The target is the aspartate carbamoyltransferase regulatory chain of Neisseria meningitidis serogroup B.

Target sequence: METPKLSVEAIEKGTVIDHIPAGRGLTILRQFKLLHYGNAVTVGFNLPSKTQGSKDIIKIKGVCLDDKAADRLALFAPEAVVNTIDNFKVVQKRHLNLPDEIAEVFRCPNTNCAGHGEPVKSRFYVKKHNGQTRLKCHYCEKTYSRDSVAEA

Starting nanobody, numbered sequentially along the chain: DVQLVESGGGLVQAGGSLRVSCAASGRTSSIDVMGWFRQAPGKEREFVAAITVLWYFSYYADSVKGRFTISRDSAKNTVYLQMNSLKPEDTAVYYCAAILKGASPPHNPASSYNYWGQGTQVTVSS

Co-folded model of the target and the binder:
Amino acid sequence: METPKLSVEAIEKGTVIDHIPAGRGLTILRQFKLLHYGNAVTVGFNLPSKTQGSKDIIKIKGVCLDDKAADRLALFAPEAVVNTIDNFKVVQKRHLNLPDEIAEVFRCPNTNCAGHGEPVKSRFYVKKHNGQTRLKCHYCEKTYSRDSVAEA
Amino acid sequence: DVQLVESGGGLVQAGGSLRVSCAASGRTSSIDVMGWFRQAPGKEREFVAAITVLWYFSYYADSVKGRFTISRDSAKNTVYLQMNSLKPEDTAVYYCAAILKGASPPHNPASSYNYWGQGTQVTVSS
């Protein structure tokens, strides 16, 4: 009788990003450059999920997230759950929440704004409106949908 | 160009803690990753820890897991390495290093880092 193997190998220390909406896992890998640093990364796409129907999962050896990283991740996968692994055990489980504001990550789409072309650090206020994430630029005070704002 | 200046090194007893800092100046908007390496006498320089500047994801060598924490203060363009539970084998010169945007480091090897500081000595006595 063969012992079942886990679909994702256990890690001694690192991060498991679970409950990623199906289809968003590849976007997170690219945007956060998770494949650039030589750490082992395991990804599951379209896995069964009791709460979402299907999900993606990312497991990264040797990576840790602090609150600033979690805020940034929440902008891409607010439903995700971040598990911190130490000594092969989950030592922290963090449900993500949209931050009230975010700096540095986005570029203001207004070409006349200091936050577009100036060497200033971007700053956006984050709000939910009719189930949609909206970003209000600190400098020009215009509000944009999350999807219309490019990363810096 | 980018300049990196380390500070905070010193002598500490085994089991103690020390925090080293690396301040970046110049074209800091071009930096993608900041990290720490160390080199003991007669040994090759080894990776310690790194943090992504925009995304704050941190990476650690297995030898420092659970003892060292890297963090970043964006307002000061400064990266910190908090070193706890220090051991005599942590004695080394600690170098700050940076990877520029657009680089593709295959692993956290020293050859992937574009800029280096002068180093700060950390000595852990038994």
């Amino acid at each position: 009788m063969e012992t079942p193997k886990l679909s994702v190998e256990a890690i001694e220390k690192g991060t498991v990003i679970d409950h990623i909406p199906a289809g968003r896992g590849l976007t997170i890998l690219r945007q956060f450059k998770l494949l650039h640093y030589g750490n082992a990364v395991t990804v599951g796409f379209n896995l069964p999920s009791k709460t979402q129907g299907s999900k993606d999962i990312i497991k990264i050896k040797g990576v840790c997230l602090d609150d600033k990283a979690a805020d940034r991740l929440a902008l891409f996968a607010p439903e995700a759950v971040v598990n911190t692994i130490d000594n092969f055990k989950v030592v922290q489980k963090r449900h993500l929440n949209l931050p009230d504001e975010i700096a540095e990550v986005f570029r203001c789409p207004n070409t006349n704004c200091a936050g577009h072309g100036e060497p200033v650090k971007s700053r956006f206020y984050v709000k939910k409106h009719n189930g949609q994430t909206r970003l209000k630029c600190h400098y020009c005070e215009k509000t944009y949908s999350r999807d219309s704002v490019a990363e810096a | 160009d980018v300049q990196l200046v380390e500070s905070g090194g010193g002598l500490v007893q085994a089991g103690g803690s020390l925090r080293v800092s690396c301040a970046a100046s110049g074209r800091t908007s071009s930096i993608d990753v900041m990290g720490w390496f160390r080199q003991a006498p007669g040994k090759e320089r080894e990776f310690v820890a790194a943090i992504t500047v925009l995304w704050y994801f941190s990476y650690y060598a297995d030898s420092v897991k659970g003892r060292f924490t890297i963090s970043r203060d964006s307002a000061k363009n400064t990266v910190y390495l908090q070193m706890n539970s220090l051991k005599p084998e942590d004695t080394a010169v600690y170098y700050c290093a940076a990877i520029l945007k657009g680089a593709s480091p295959p692993h956290n090897p020293a050859s992937s880092y574009n800029y280096w500081g002068q180093g700060t000595q950390v000595t852990v006595s038994s």

Every structure and binding effect described here is predicted by computation, not measured.

## Variant 1: F57Y

The binder mutation F57Y is expected to hurt. F57 sits among the target's hydrophobic F32, L34, V63, L65 and A69. Tyrosine hydrogen-bonds to the F32 backbone and reaches target Y37 but leaves A69, and binder D32 loses its salt bridge to target K33. The new bond probably does not repay the cost of fitting a hydroxyl into this nonpolar patch. The starting sequence remains the working design.

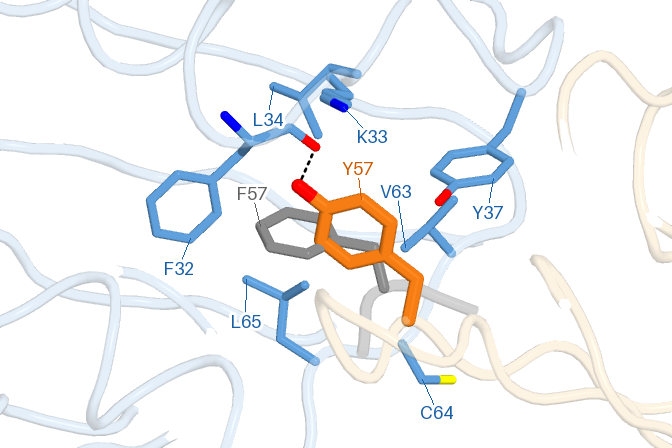
F57Y, with the old side chain in gray, the new one in orange and target residues including F32, L34, V63 and L65 in blue. Here and below, any dashes link polar atoms that lie close in one sampled model; the text follows the consensus of the predictions, so the two can differ.

## Variant 2: T52I+L54K

With T52I+L54K, the modelled interaction gets stronger. Isoleucine lies against target Y37 as threonine did, but offers the ring a wholly nonpolar surface. K54 keeps leucine's backbone hydrogen bond to target R72 and its contact with V105. It leaves the target's E104, forms a salt bridge with E151 and hydrogen-bonds to the backbones of V105 and A152. This variant alone cannot divide the credit, and both mutations enter the working design.

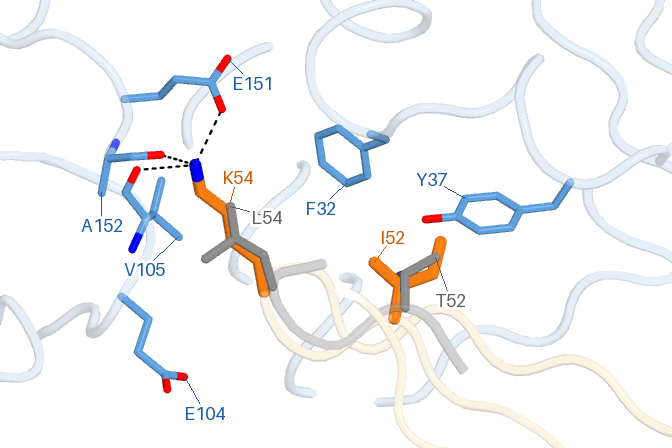
T52I+L54K beside target F32, Y37, E104, V105, E151 and A152.

## Variant 3: S58F+N108E

The S58F+N108E variant is expected to be a weaker binder. Position 58 still pairs its backbone with that of target C64, but serine's additional hydrogen bond gives way to a ring resting on target C64 and D66. N108 only grazed target Y37, and E108 finds no lasting partner. Binder S74 also loses its backbone bond to target K121. The lost hydrogen bonds may explain the result, though neither mutation is isolated, and both are dropped.

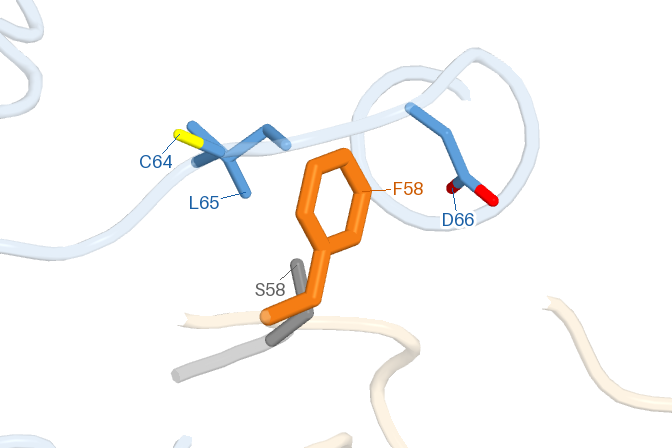
S58F next to target C64, L65 and D66.

## Variant 4: V53I

V53I leaves the modelled interaction about the same. Valine only brushes target E104, and isoleucine makes no persistent contact, so the extra carbon seems to have nothing to work against. The working design keeps V53.

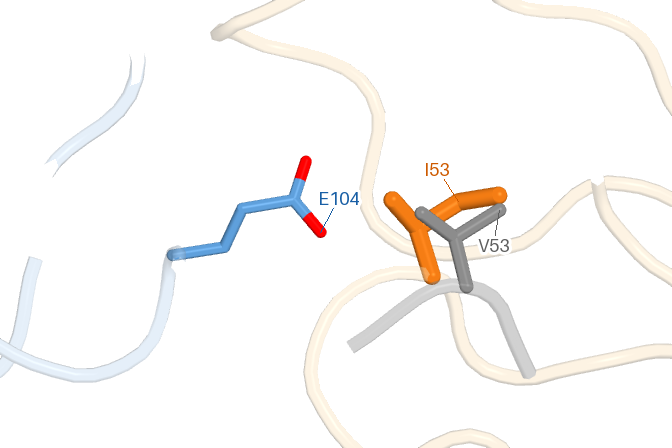
V53I near target E104.

## Variant 5: I52V

I52V is expected to make little difference. Valine still meets target Y37, while binder K54 settles against target E151. A slightly smaller branched hydrocarbon apparently covers the ring well enough, but it brings no advantage, and I52 stays.

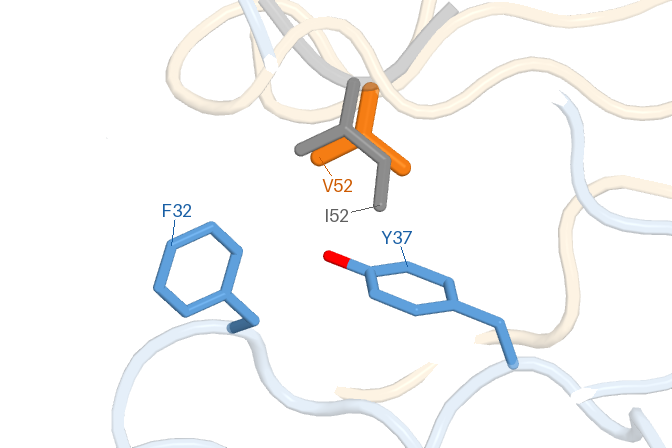
I52V with target F32 and Y37.

## Variant 6: F57W

After F57W, predicted binding is essentially unchanged. Tryptophan retains the target's F32, L34, V63 and L65, gives up A69 and extends to I17 and I60. The patch appears to accept a larger aromatic more readily than tyrosine's hydroxyl, although the longer reach earns nothing overall. F57 is retained.

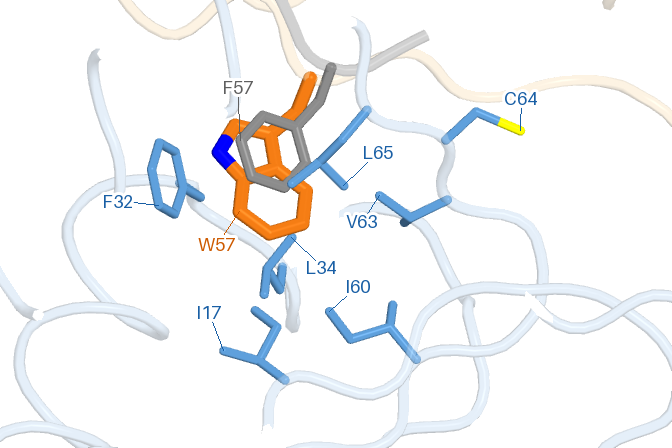
F57W among target I17, F32, L34, I60, V63 and L65.

## Variant 7: K54L

The reversion K54L is expected to bind about as well as the working design. Leucine gives up the salt bridge to target E151 and the hydrogen bonds to the V105 and A152 backbones, and lies against E104 and V105. Elsewhere, binder A50 and Y113 gain contacts with target Y37.

This variant differs from the start only by T52I, which suggests that isoleucine supplied most of the earlier gain, despite lysine's more conspicuous contacts. The working design keeps K54.

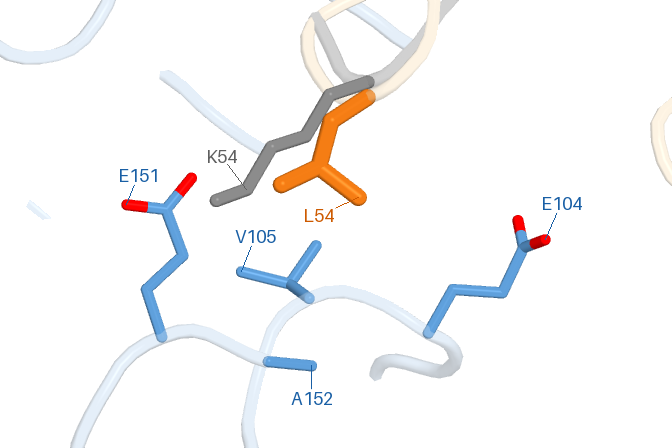
K54L alongside target E104, V105, E151 and A152.

## Variant 8: I52Y+V53A

I52Y+V53A makes the modelled interaction much weaker. Tyrosine still touches target Y37, and alanine loses only valine's marginal approach to target E104, so the contacts do not explain so large a drop. A bulky ring may fit poorly at 52, or valine may support the loop's shape. Neither mutation is carried forward.

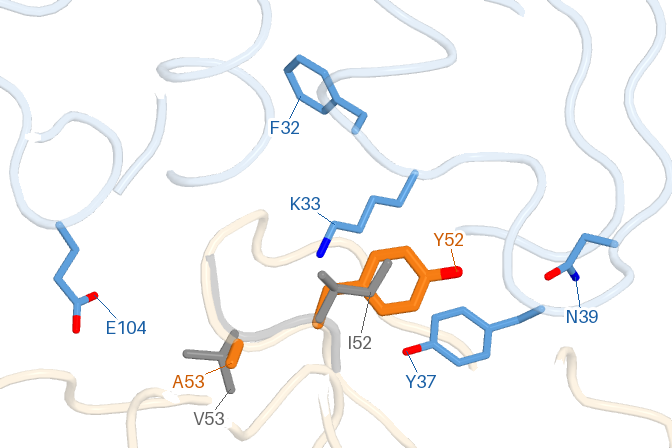
I52Y+V53A with target F32, K33, Y37, N39 and E104.

## Variant 9: D32E

D32E is expected to be neutral. The longer acid preserves the hydrogen bond to target Y37 but loses the salt bridge to target K33. That charge pair may be worth little, as is common where water competes for both partners. D32 remains.

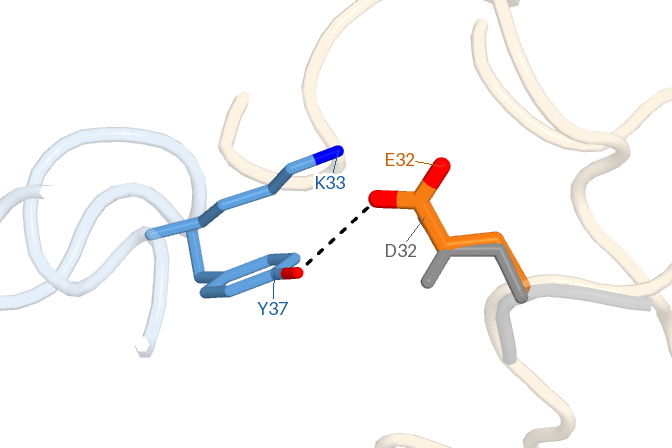
D32E beside target K33 and Y37.

## Variant 10: I52K

With I52K, the nanobody is expected to be a weaker binder. Lysine abandons target Y37 for Q31, bonding to its backbone, and forms a salt bridge with target E151. Meanwhile binder K54 loses its own bridge to E151 and its packing against target V105, and binder W55 switches its hydrogen bond from the Q31 backbone to E151. The new charge seems to take over its neighbours' partners while sacrificing a hydrophobic contact. I52 is kept.

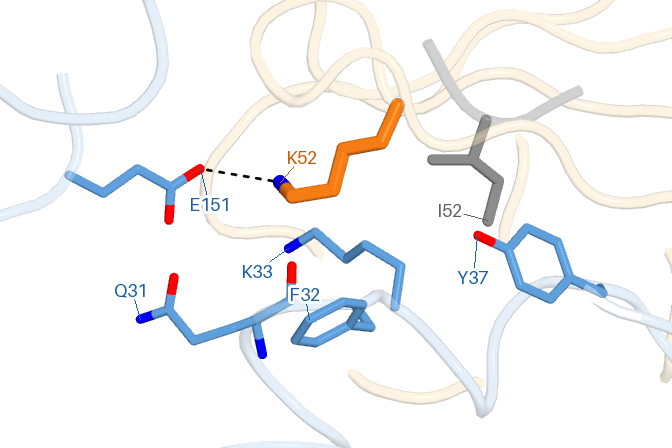
I52K with target Q31, F32, K33, Y37 and E151.

## Variant 11: K54S

K54S is expected to hurt. Only the backbone hydrogen bond to target R72 survives, and the contacts with target V105, E151 and A152 disappear. Since leucine does about as well as lysine, the likely problem is serine's short reach rather than its lack of charge. K54 stays in place.

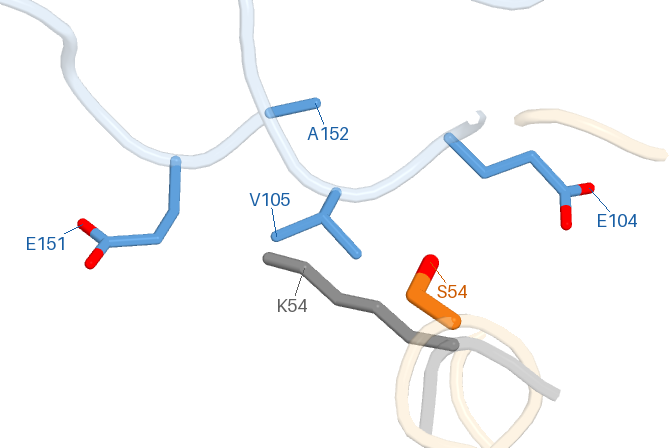
K54S near target E104, V105, E151 and A152.

## Variant 12: K101V

The modelled interaction holds steady with K101V. Lysine has only a glancing encounter with target A152, and valine has no stable contact. A change in both charge and shape probably matters little this far out on the rim. The mutation is not adopted.

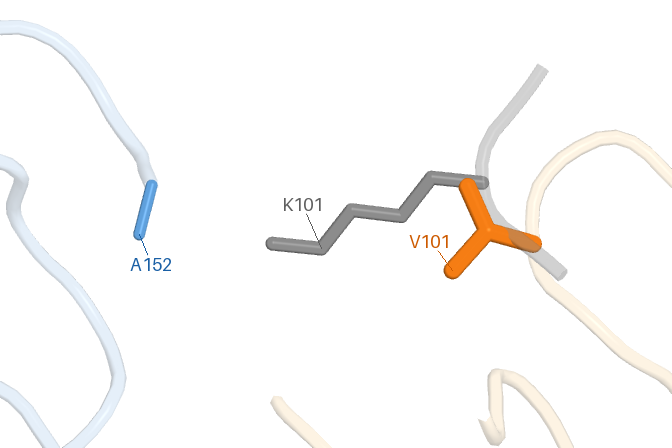
K101V near target A152.

## Variant 13: D32Y

D32Y is expected neither to help nor to hurt. Tyrosine leans on target K33, replacing aspartate's salt bridge to that residue and its hydrogen bond to target Y37. Binder W55 also loses its bond to the target Q31 backbone. Together with D32E, this suggests that position 32 does not depend on a charge pair. The working design is unchanged.

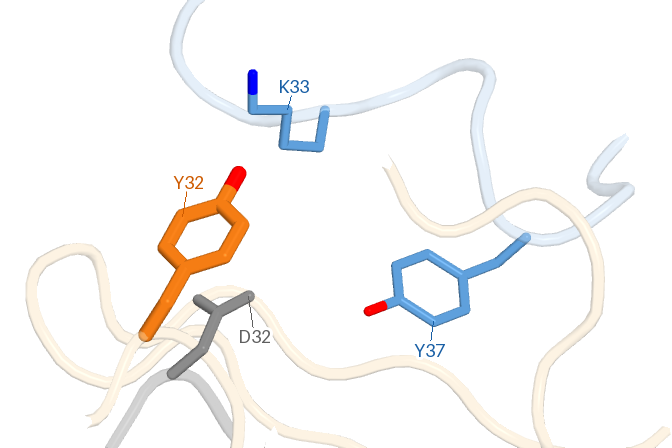
D32Y next to target K33 and Y37.

## Variant 14: S104P

S104P, in the binder's CDR3 loop, is expected to help. Serine scarcely reaches target H36, and proline has no firm target contact in this model. The gains lie elsewhere: binder V33 meets target K33, and binder F47 and A50 close against target Y37. Proline restricts backbone motion, so it may favor a loop shape that lets the nanobody seat differently. P104 joins I52 and K54 in the working design.

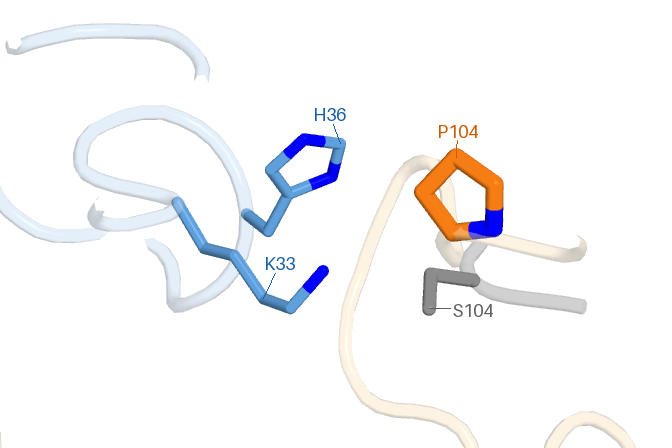
S104P near target K33 and H36, with the old binder laid onto the new pose.

## Variant 15: Y59N

The modelled interaction gets weaker with Y59N. In the working design's current pose, Y59 spans target L34, Y37 and V63 and hydrogen-bonds to the backbones of F32 and K33. Asparagine keeps Y37 and V63 and bonds to target N39, but loses L34 and those backbone bonds. Nearby packing also shifts, with binder F47 leaving target Y37. Tyrosine's broad ring and distant polar tip probably suit this site together, and Y59 is retained.

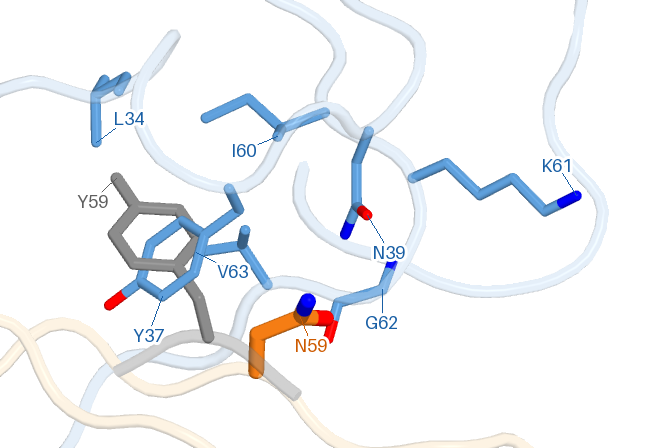
Y59N among target residues including L34, Y37, N39 and V63.

## Variant 16: I52D+W55M

I52D+W55M is expected to give a much weaker binder. In the working design, I52 now rests against target F32 and K33. W55 contacts the target's Q31, F32, R72, F76, V105 and E151 and bonds to the Q31 backbone. The variant cannot be placed reliably on the target, so its contacts are unknown. Burying an acid and removing a broad aromatic ring could each be costly, but their effects cannot be separated. Both mutations are discarded.

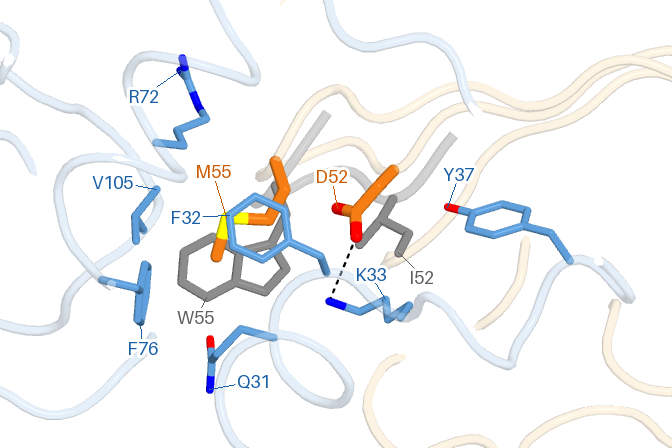
I52D+W55M with target Q31, F32, K33, Y37, R72, F76 and V105.

## Variant 17: P106H

P106H weakens the modelled interaction. Proline only skims target H36, whereas histidine makes contact with target G38. However, the contacts that arrived with S104P are lost: binder V33 leaves target K33, and binder F47 and A50 leave target Y37. Binder V33 and I52 return to Y37. This resembles the earlier seating, suggesting that P106 helps hold the newer one. The proline stays.

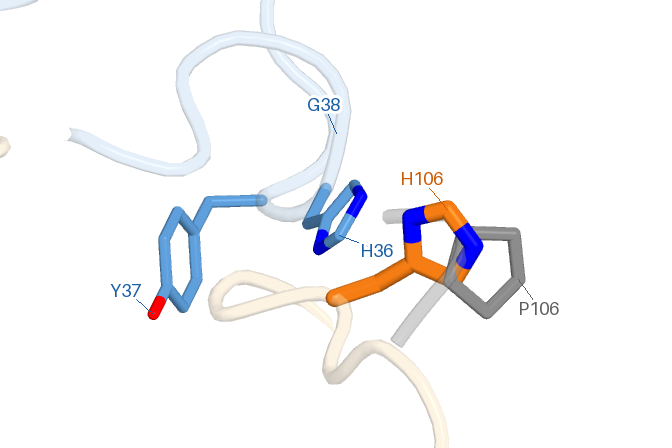
P106H beside target H36, Y37 and G38, with the old binder laid onto the new pose.

## Variant 18: I52L

With I52L, the modelled interaction gets stronger. Leucine touches the same target residues as isoleucine, F32 and K33. Binder S29 gains a hydrogen bond to target E118, and binder K54 moves against target E104, giving up its V105 packing and E151 salt bridge. Branching farther from the backbone may let leucine fit more comfortably, though its own contacts do not establish a cause. L52 enters the working design.

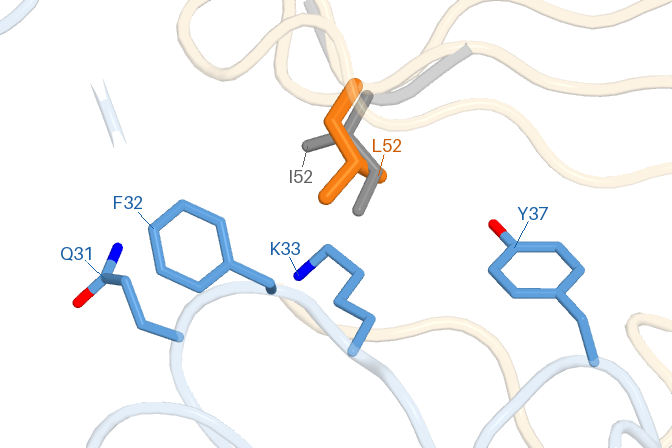
I52L with target Q31, F32, K33 and Y37.

## The resulting design

The best design overall carries T52L+L54K+S104P relative to the start. It is expected to be a much stronger binder, and its interface is predicted with confidence.

Final sequence: DVQLVESGGGLVQAGGSLRVSCAASGRTSSIDVMGWFRQAPGKEREFVAAILVKWYFSYYADSVKGRFTISRDSAKNTVYLQMNSLKPEDTAVYYCAAILKGAPPPHNPASSYNYWGQGTQVTVSS

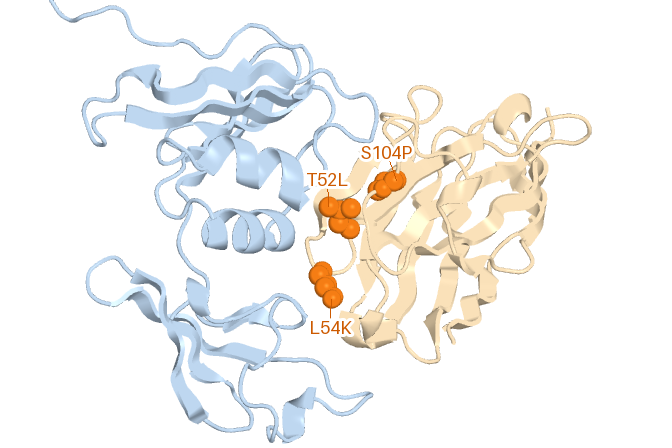
The whole final complex, with the target in pale blue, the binder in pale orange and the side chains that differ from the start as orange spheres.

## What the target wants

The predictions favor a hydrophobic and aromatic core built from the binder's CDR2. W55 lies among target F32, R72, F76 and V105, F57 covers target F32, L34, L65 and A69, and Y59 spans target L34, Y37 and V63 while bonding to the F32 backbone. Position 57 accepts phenylalanine or tryptophan, and 59 prefers tyrosine to asparagine. The case for W55 rests mainly on its contacts, since it is never changed alone.

At binder position 52, the models prefer a medium-sized aliphatic side chain: valine matches isoleucine, and leucine surpasses it with P104 present. Position 54 appears to need enough length to reach target E104 or V105, which lysine and leucine both provide. Prolines at binder 104 and 106 are favored, probably because they support a pose in which binder F47 and A50 meet target Y37. Binder positions 32 and 101 tolerate the substitutions tried, as 53 does isoleucine.

On the binder, the predictions argue against lysine at 52, serine at 54 and tyrosine at 57. Aspartate or tyrosine at 52 and phenylalanine at 58 are also suspect, although each appears only with a second mutation. Across these models, preserving nonpolar fit and loop shape appears more useful than adding a salt bridge or hydrogen bond.